# A minibinder against phosphohistidine phosphatase SixA

A tyrosine stands out from a helix of the target, the phosphohistidine phosphatase SixA from Colwelliaceae, with aspartates to one side and a glycine and a leucine to the other. An 83-residue minibinder was modelled against this surface. All structures and effects described here came from computation, with no experimental measurement.

Target: MKIFIMRHGEAELQSESDMSRKLTQLGALEAEVMARWLTKKSVTVDAILVSPYVRTQQTAALMNEKLGGELSLQTLSMLTPSGSATDCHDYLDGTLSLERWENILIVSHMPLVSYLTAELSLERSTPVFATAAIAEIDYDVEQMKGNFLGIYTPDDFC

Starting binder: MSAEEILKKIDLEKAKELAKKQKEILAKAGKKKSPVIIYKSEKSPFNTVYRIRRDGVKVLDPNGLLAIIRPDGTVELKERAKQ

At the start, the binder's sheet lay across this helix. Its Arg51, Arg53 and Lys58 formed salt bridges with the aspartates, while Val36, Ile38, Val49 and Leu60 supplied nonpolar packing. A binder loop carrying Pro62 and Asn63 hydrogen-bonded to the target's Ser77 and Met78. Every substitution below was made in the binder, on the running best of the time.

## Lys33Arg

Arginine in place of Lys33 was predicted to improve binding, and the variant became the running best. The loop lysine had packed on the target's Met144. The arginine only grazed neighbouring Gln143, while the binder's Val36 took up contact with Met144. These small shifts did not clearly explain the gain.

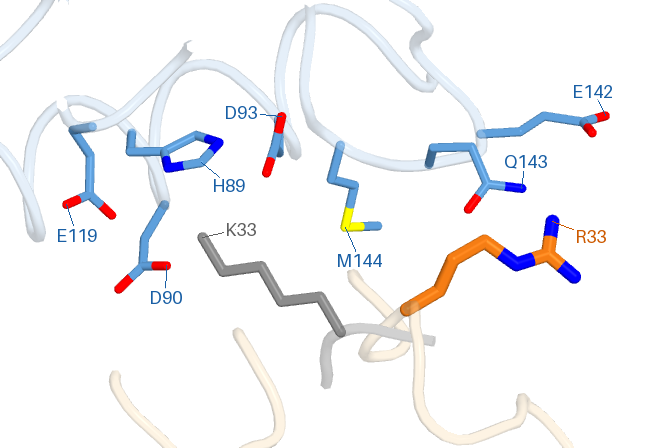
Arginine in place of Lys33 near the target's Gln143 and Met144, with the old side chain gray, the new one orange and target residues blue. Here and below, any dashes link polar atoms that lie close in one sampled model; the discussion ignores those that don't recur across predictions.

## Asn47Ile

Isoleucine in place of Asn47 left predicted affinity about the same and was not kept. The asparagine, on the second strand, had hardly reached the target's Tyr91, whereas isoleucine packed against Tyr91, Thr95 and Leu98. A nonpolar side chain fitted there, but the added contact brought no clear advantage.

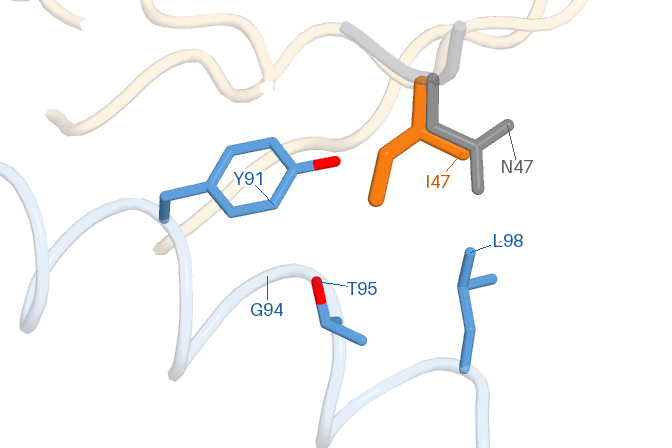
Isoleucine in place of Asn47, with the target's Tyr91, Thr95 and Leu98.

## Lys32Tyr, Arg33Ile, Pro62Val and Gly64Ser

Tyrosine in place of Lys32, isoleucine in place of Arg33, valine in place of Pro62 and serine in place of Gly64 made a far poorer predicted binder. No reliable binding arrangement emerged. Of these loop residues, Pro62 had done most, packing on the target's Leu76 and Tyr91 and pairing backbones with Ser77 and Met78. Losing its rigid ring may have mattered, though no variant tested that alone.

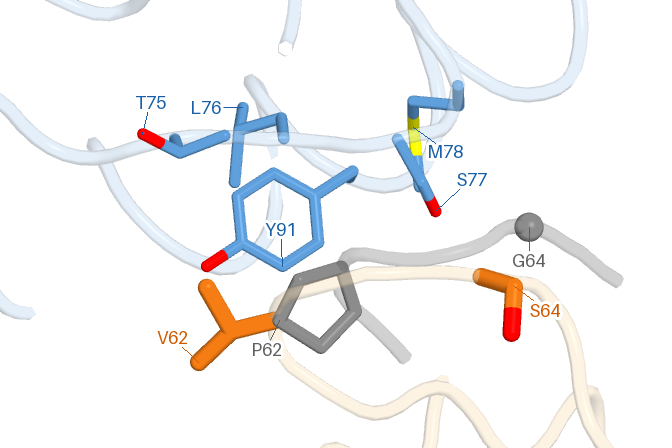
Valine in place of Pro62 and serine in place of Gly64, with target residues Thr75 to Met78 and Tyr91.

## Val49Trp, Arg53Asn and Leu65Asp

With tryptophan in place of Val49, asparagine in place of Arg53 and aspartate in place of Leu65, predicted affinity was much lower. The binder could not be placed with confidence. Tryptophan may have been too bulky for the valine's seat on the target's Tyr91 and Gly94. The variant also gave up Arg53's salt bridge to target Asp90 and put a negative charge near Asp87.

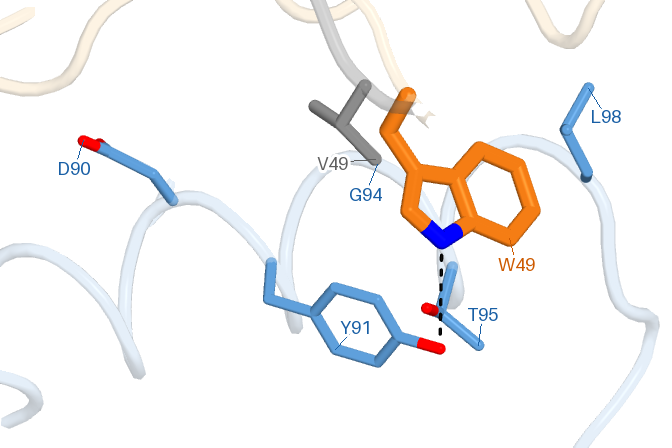
Tryptophan in place of Val49, with the target's Asp90, Tyr91 and Gly94.

## Ser34Val, Arg51Leu and Pro62Lys

Valine in place of Ser34, leucine in place of Arg51 and lysine in place of Pro62 were together predicted to be very harmful. The model settled on no dependable complex. Ser34 had been marginal, but Arg51 had bridged the target's Asp90 and Asp93, and Pro62 had anchored the loop, so two attachment points changed at once.

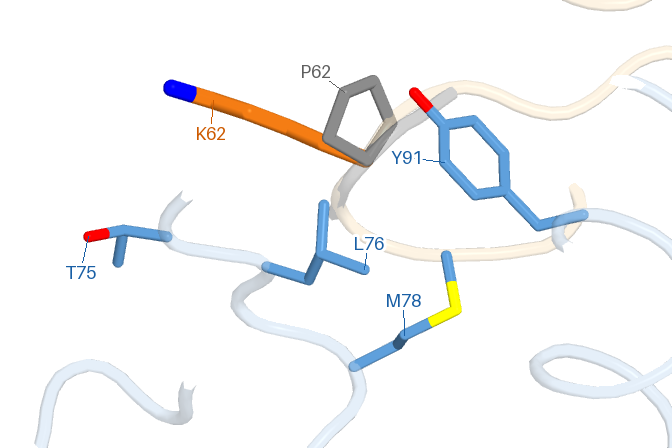
Lysine in place of Pro62, with the target's Leu76, Met78 and Tyr91.

## Arg51Asn

Asparagine in place of Arg51 underperformed badly in silico. It still touched the target's Asp90 and hydrogen-bonded to its backbone, but the salt bridges to Asp90 and Asp93 were gone, as was the one from binder Lys58 to target Asp87. A short, neutral side chain apparently could not replace a long, positive one.

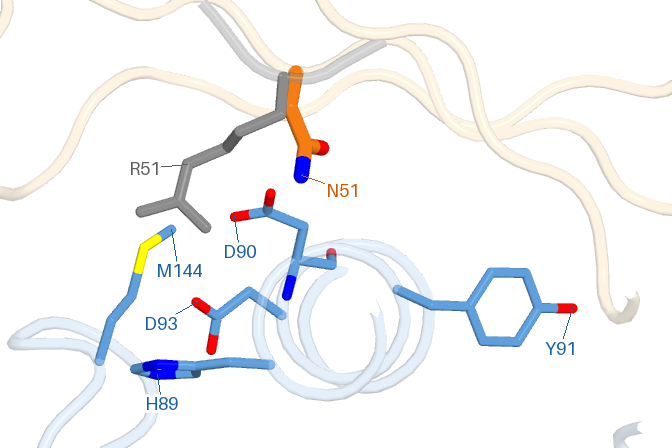
Asparagine in place of Arg51, with the target's Asp90 and Asp93.

## Arg51Leu

Leucine in place of Arg51, this time alone, was predicted to impair binding, though less severely than asparagine. It preserved packing on the target's Asp90, yet the same salt bridges disappeared, including Lys58's to Asp87. Both replacements suggested that the positive charge mattered here.

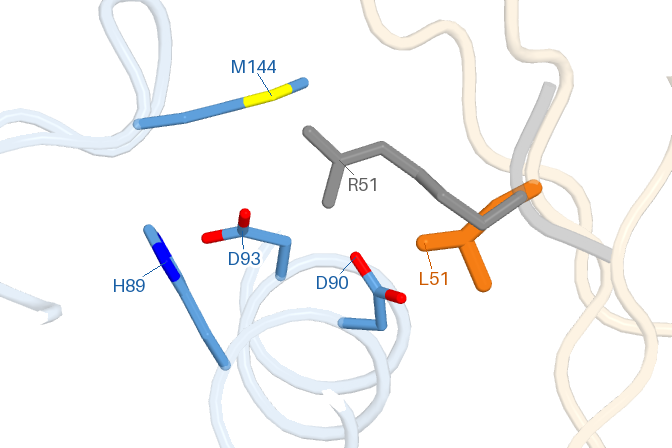
Leucine in place of Arg51, with the target's Asp90 and Asp93.

## Leu60Arg

Arginine in place of Leu60 gave a much poorer predicted binder. The leucine, on the third strand, had packed against the target's Asp87 and Asp90, and without it no trustworthy pose was found. Although aspartates generally attract arginine, this spot may have needed compact nonpolar packing, with binder Arg51 and Lys58 already supplying charge.

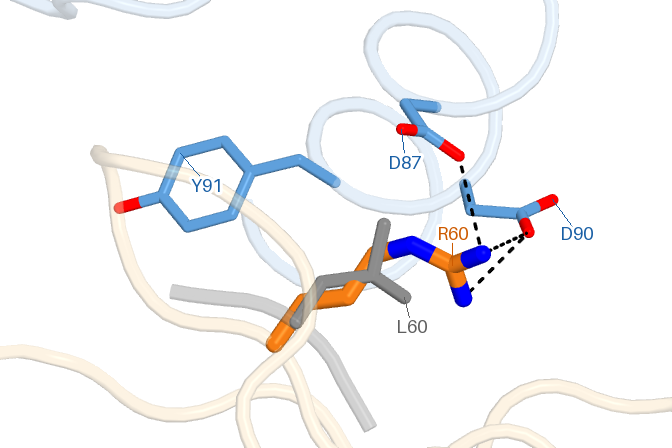
Arginine in place of Leu60, with the target's Asp87, Asp90 and Tyr91.

## Ile38Tyr, Arg51Gln and Arg53Pro

Predicted affinity fell steeply with tyrosine in place of Ile38, glutamine in place of Arg51 and proline in place of Arg53. The binder's position became uncertain. Both arginines had paired with the target's Asp90, and Ile38 had rested on Gly94 and Leu98. Lost charge, a crowding ring or a proline disrupting the strand could each have contributed.

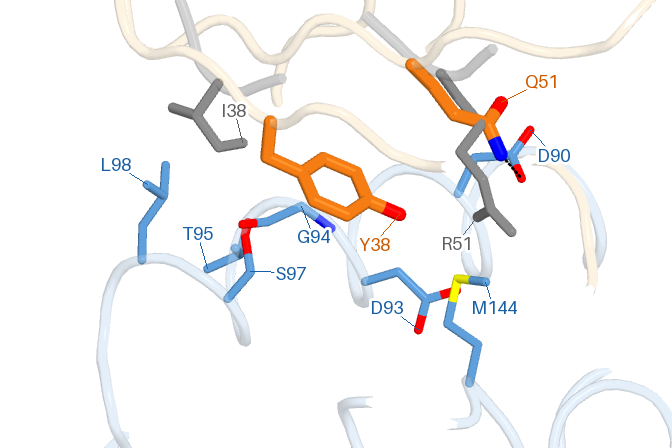
Tyrosine in place of Ile38 and glutamine in place of Arg51, with the target's Asp90, Asp93, Gly94 and Leu98.

## Asp61Ile

Isoleucine in place of Asp61 was predicted to be harmless but no help, and was not retained. Either loop residue only brushed the target's Met78 and Tyr91. Binder Leu60 gained packing on Tyr91, perhaps offset by the loss of Asn63's hydrogen bond to target Ser77 and of Val36's contact with Gly94.

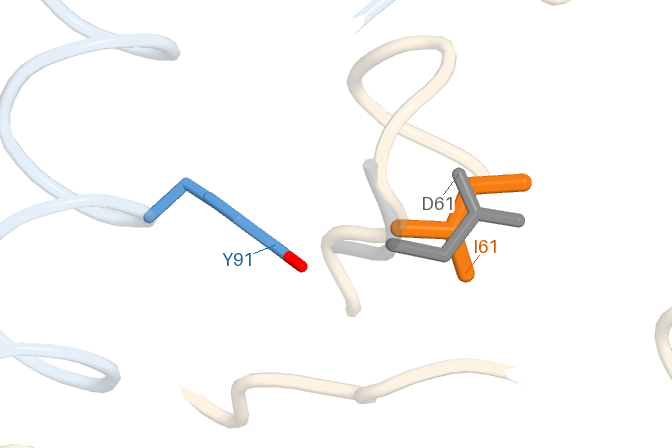
Isoleucine in place of Asp61, beside the target's Tyr91.

## Arg53Leu, Leu60Met and Leu65Met

Leucine in place of Arg53, with methionine in place of both Leu60 and Leu65, strongly underperformed in silico. Positions 53 and 60 each lost touch with the target's Asp90, Met65 made no lasting contact, and binder Arg51 lost its salt bridge to Asp93. The weakened hold on the aspartates probably explained the drop.

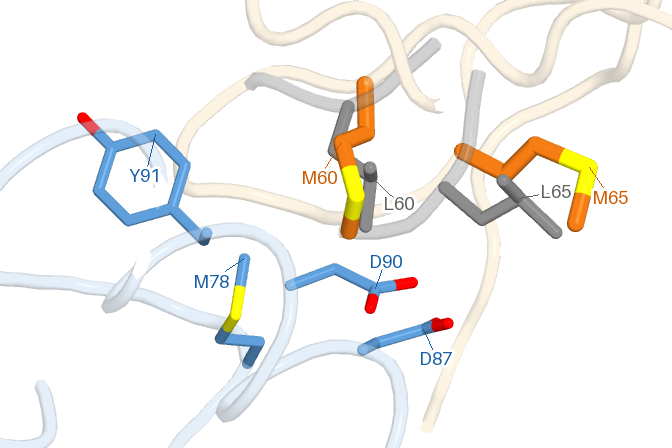
Methionine in place of Leu60 and Leu65, with the target's Met78, Asp87, Asp90 and Tyr91.

## Ser34Tyr, Leu60Phe, Asp61Glu and Gly64Gln

Tyrosine in place of Ser34, phenylalanine in place of Leu60, glutamate in place of Asp61 and glutamine in place of Gly64 were predicted to impair binding severely. No convincing complex formed. All four enlarged a side chain, and crowding was plausible at position 60, the only one previously packed firmly against the target.

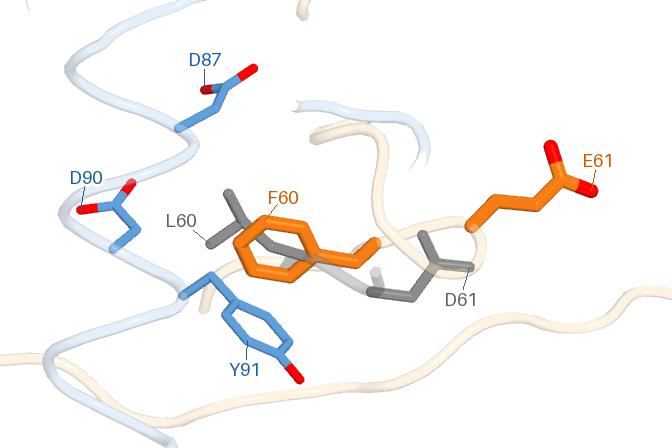
Phenylalanine in place of Leu60 and glutamate in place of Asp61, with the target's Asp87, Asp90 and Tyr91.

## Arg33Tyr, Ile38Asn, Val49Ser and Lys58Thr

The variant with tyrosine in place of Arg33, asparagine in place of Ile38, serine in place of Val49 and threonine in place of Lys58 had far lower predicted affinity. Its docking was unresolved. Polar groups replaced two nonpolar contacts over the target's Gly94, and the lysine that had bridged Asp87 and Asp90 was gone. Either loss could have been costly.

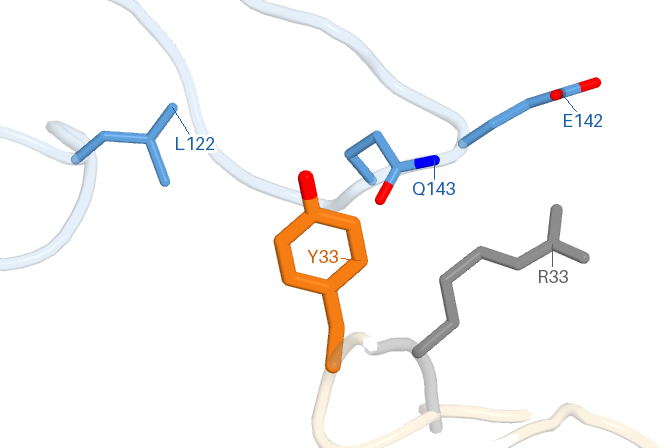
Tyrosine in place of Arg33, laid onto the earlier design's pose, with the target's Leu122, Glu142 and Gln143.

## Ile38Ala

Alanine in place of Ile38 was predicted to be helpful, giving a new running best. Despite its size, this first-strand alanine still packed on the target's Gly94 and Leu98. Binder Lys40 now reached Leu98 and formed a salt bridge with Glu99, and Arg33 touched target Lys145. Trimming the side chain may have let the strand settle closer.

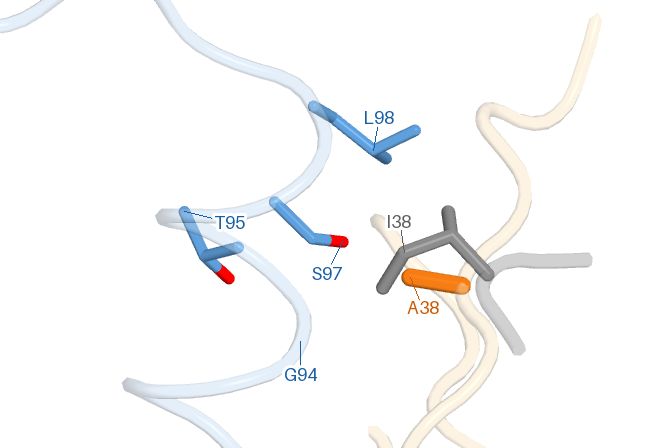
Alanine in place of Ile38, with the target's Gly94 and Leu98.

## Lys31Arg, Tyr39Glu, Asn47Ile and Ile69Val

Arginine in place of Lys31, glutamate in place of Tyr39, isoleucine in place of Asn47 and valine in place of Ile69 outperformed the running best in silico and were carried forward. Asn47 had by then been packing on the target's Tyr91 and Leu98 and hydrogen-bonding to Thr95. Isoleucine kept the Leu98 contact and made a backbone hydrogen bond to Tyr91, while binder Lys40 left Leu98. The other three positions had little or no target contact, and isoleucine alone had earlier been neutral, so the source of the gain was unclear.

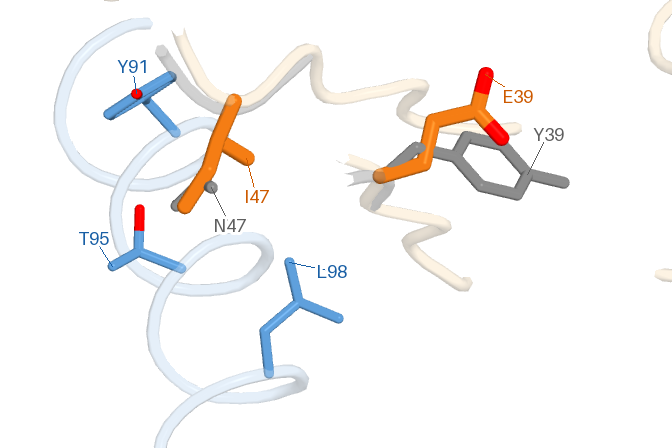
Isoleucine in place of Asn47 and glutamate in place of Tyr39, with the target's Tyr91, Thr95 and Leu98.

## Pro45Gly, Phe46Asp and Lys78Ile

Glycine in place of Pro45, aspartate in place of Phe46 and isoleucine in place of Lys78 produced a better predicted binder, which became the running best. None of these positions held steady contact with the target before or after. Nearby, binder Ile47 traded its backbone hydrogen bond to target Tyr91 for packing, so the benefit was presumably indirect.

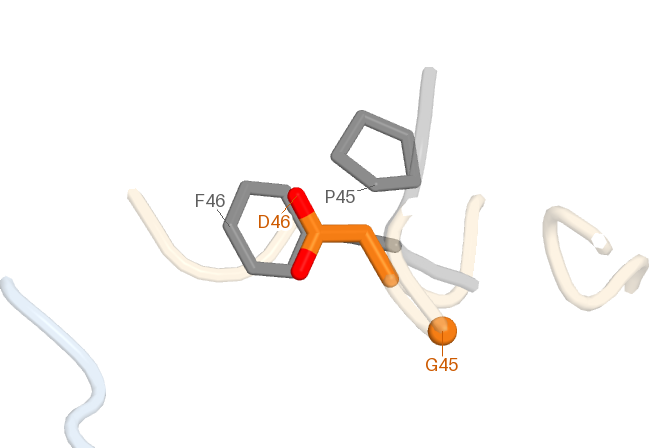
Glycine in place of Pro45 and aspartate in place of Phe46, with the old binder laid onto the new pose and no target residue close enough to draw.

## Lys8Ser

Serine in place of Lys8 made no appreciable difference to predicted affinity and was dropped. This position on the first helix lay away from the interface. Binder Arg33 lost contacts it had acquired with the target's His89, Asp90 and Asp93, suggesting that these were dispensable.

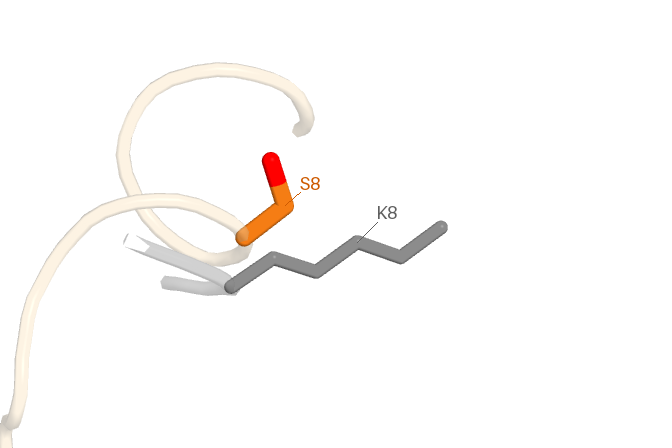
Serine in place of Lys8, with no target residue close enough to draw.

## The resulting design

The variant that added Gly45, Asp46 and Ile78 was the best overall, a far better predicted binder than the start, with a confidently modelled interface. It also carried Arg31, Arg33, Ala38, Glu39, Ile47 and Val69.

Final binder: MSAEEILKKIDLEKAKELAKKQKEILAKAGRKRSPVIAEKSEKSGDITVYRIRRDGVKVLDPNGLLAIVRPDGTVELIERAKQ

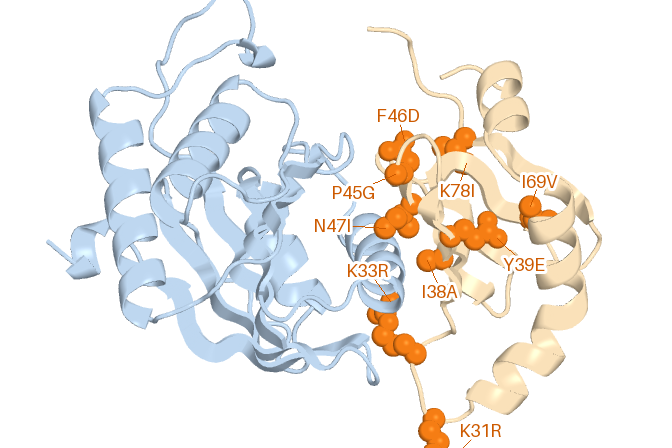
The whole final complex, with the target pale blue, the binder pale orange and side chains that differ from the start as orange spheres.

## What SixA wants from a binder

The predictions favored long, positive side chains facing the target's Asp87, Asp90 and Asp93. Binder Arg51 had the clearest support, accompanied by Lys58. At the edges, Lys40 paired with target Glu99, and Arg33 reached Asp90, Asp93 and Glu119, though less consistently. Arg53's original salt bridge was absent from the final model.

Over the target's Tyr91, Gly94 and Leu98, the models favored small or moderate nonpolar residues: binder Val36, Ala38 and Val49, with isoleucine accepted at 47. The best design also kept Leu60 against the aspartates, and Pro62 and Asn63 against the target loop around Ser77.

The predictions argued most directly against neutral residues at binder position 51 and arginine at 60. Aromatic or polar residues at 38 and 49, and replacements of Pro62, also fared poorly, but only in combinations, so those cautions were less certain.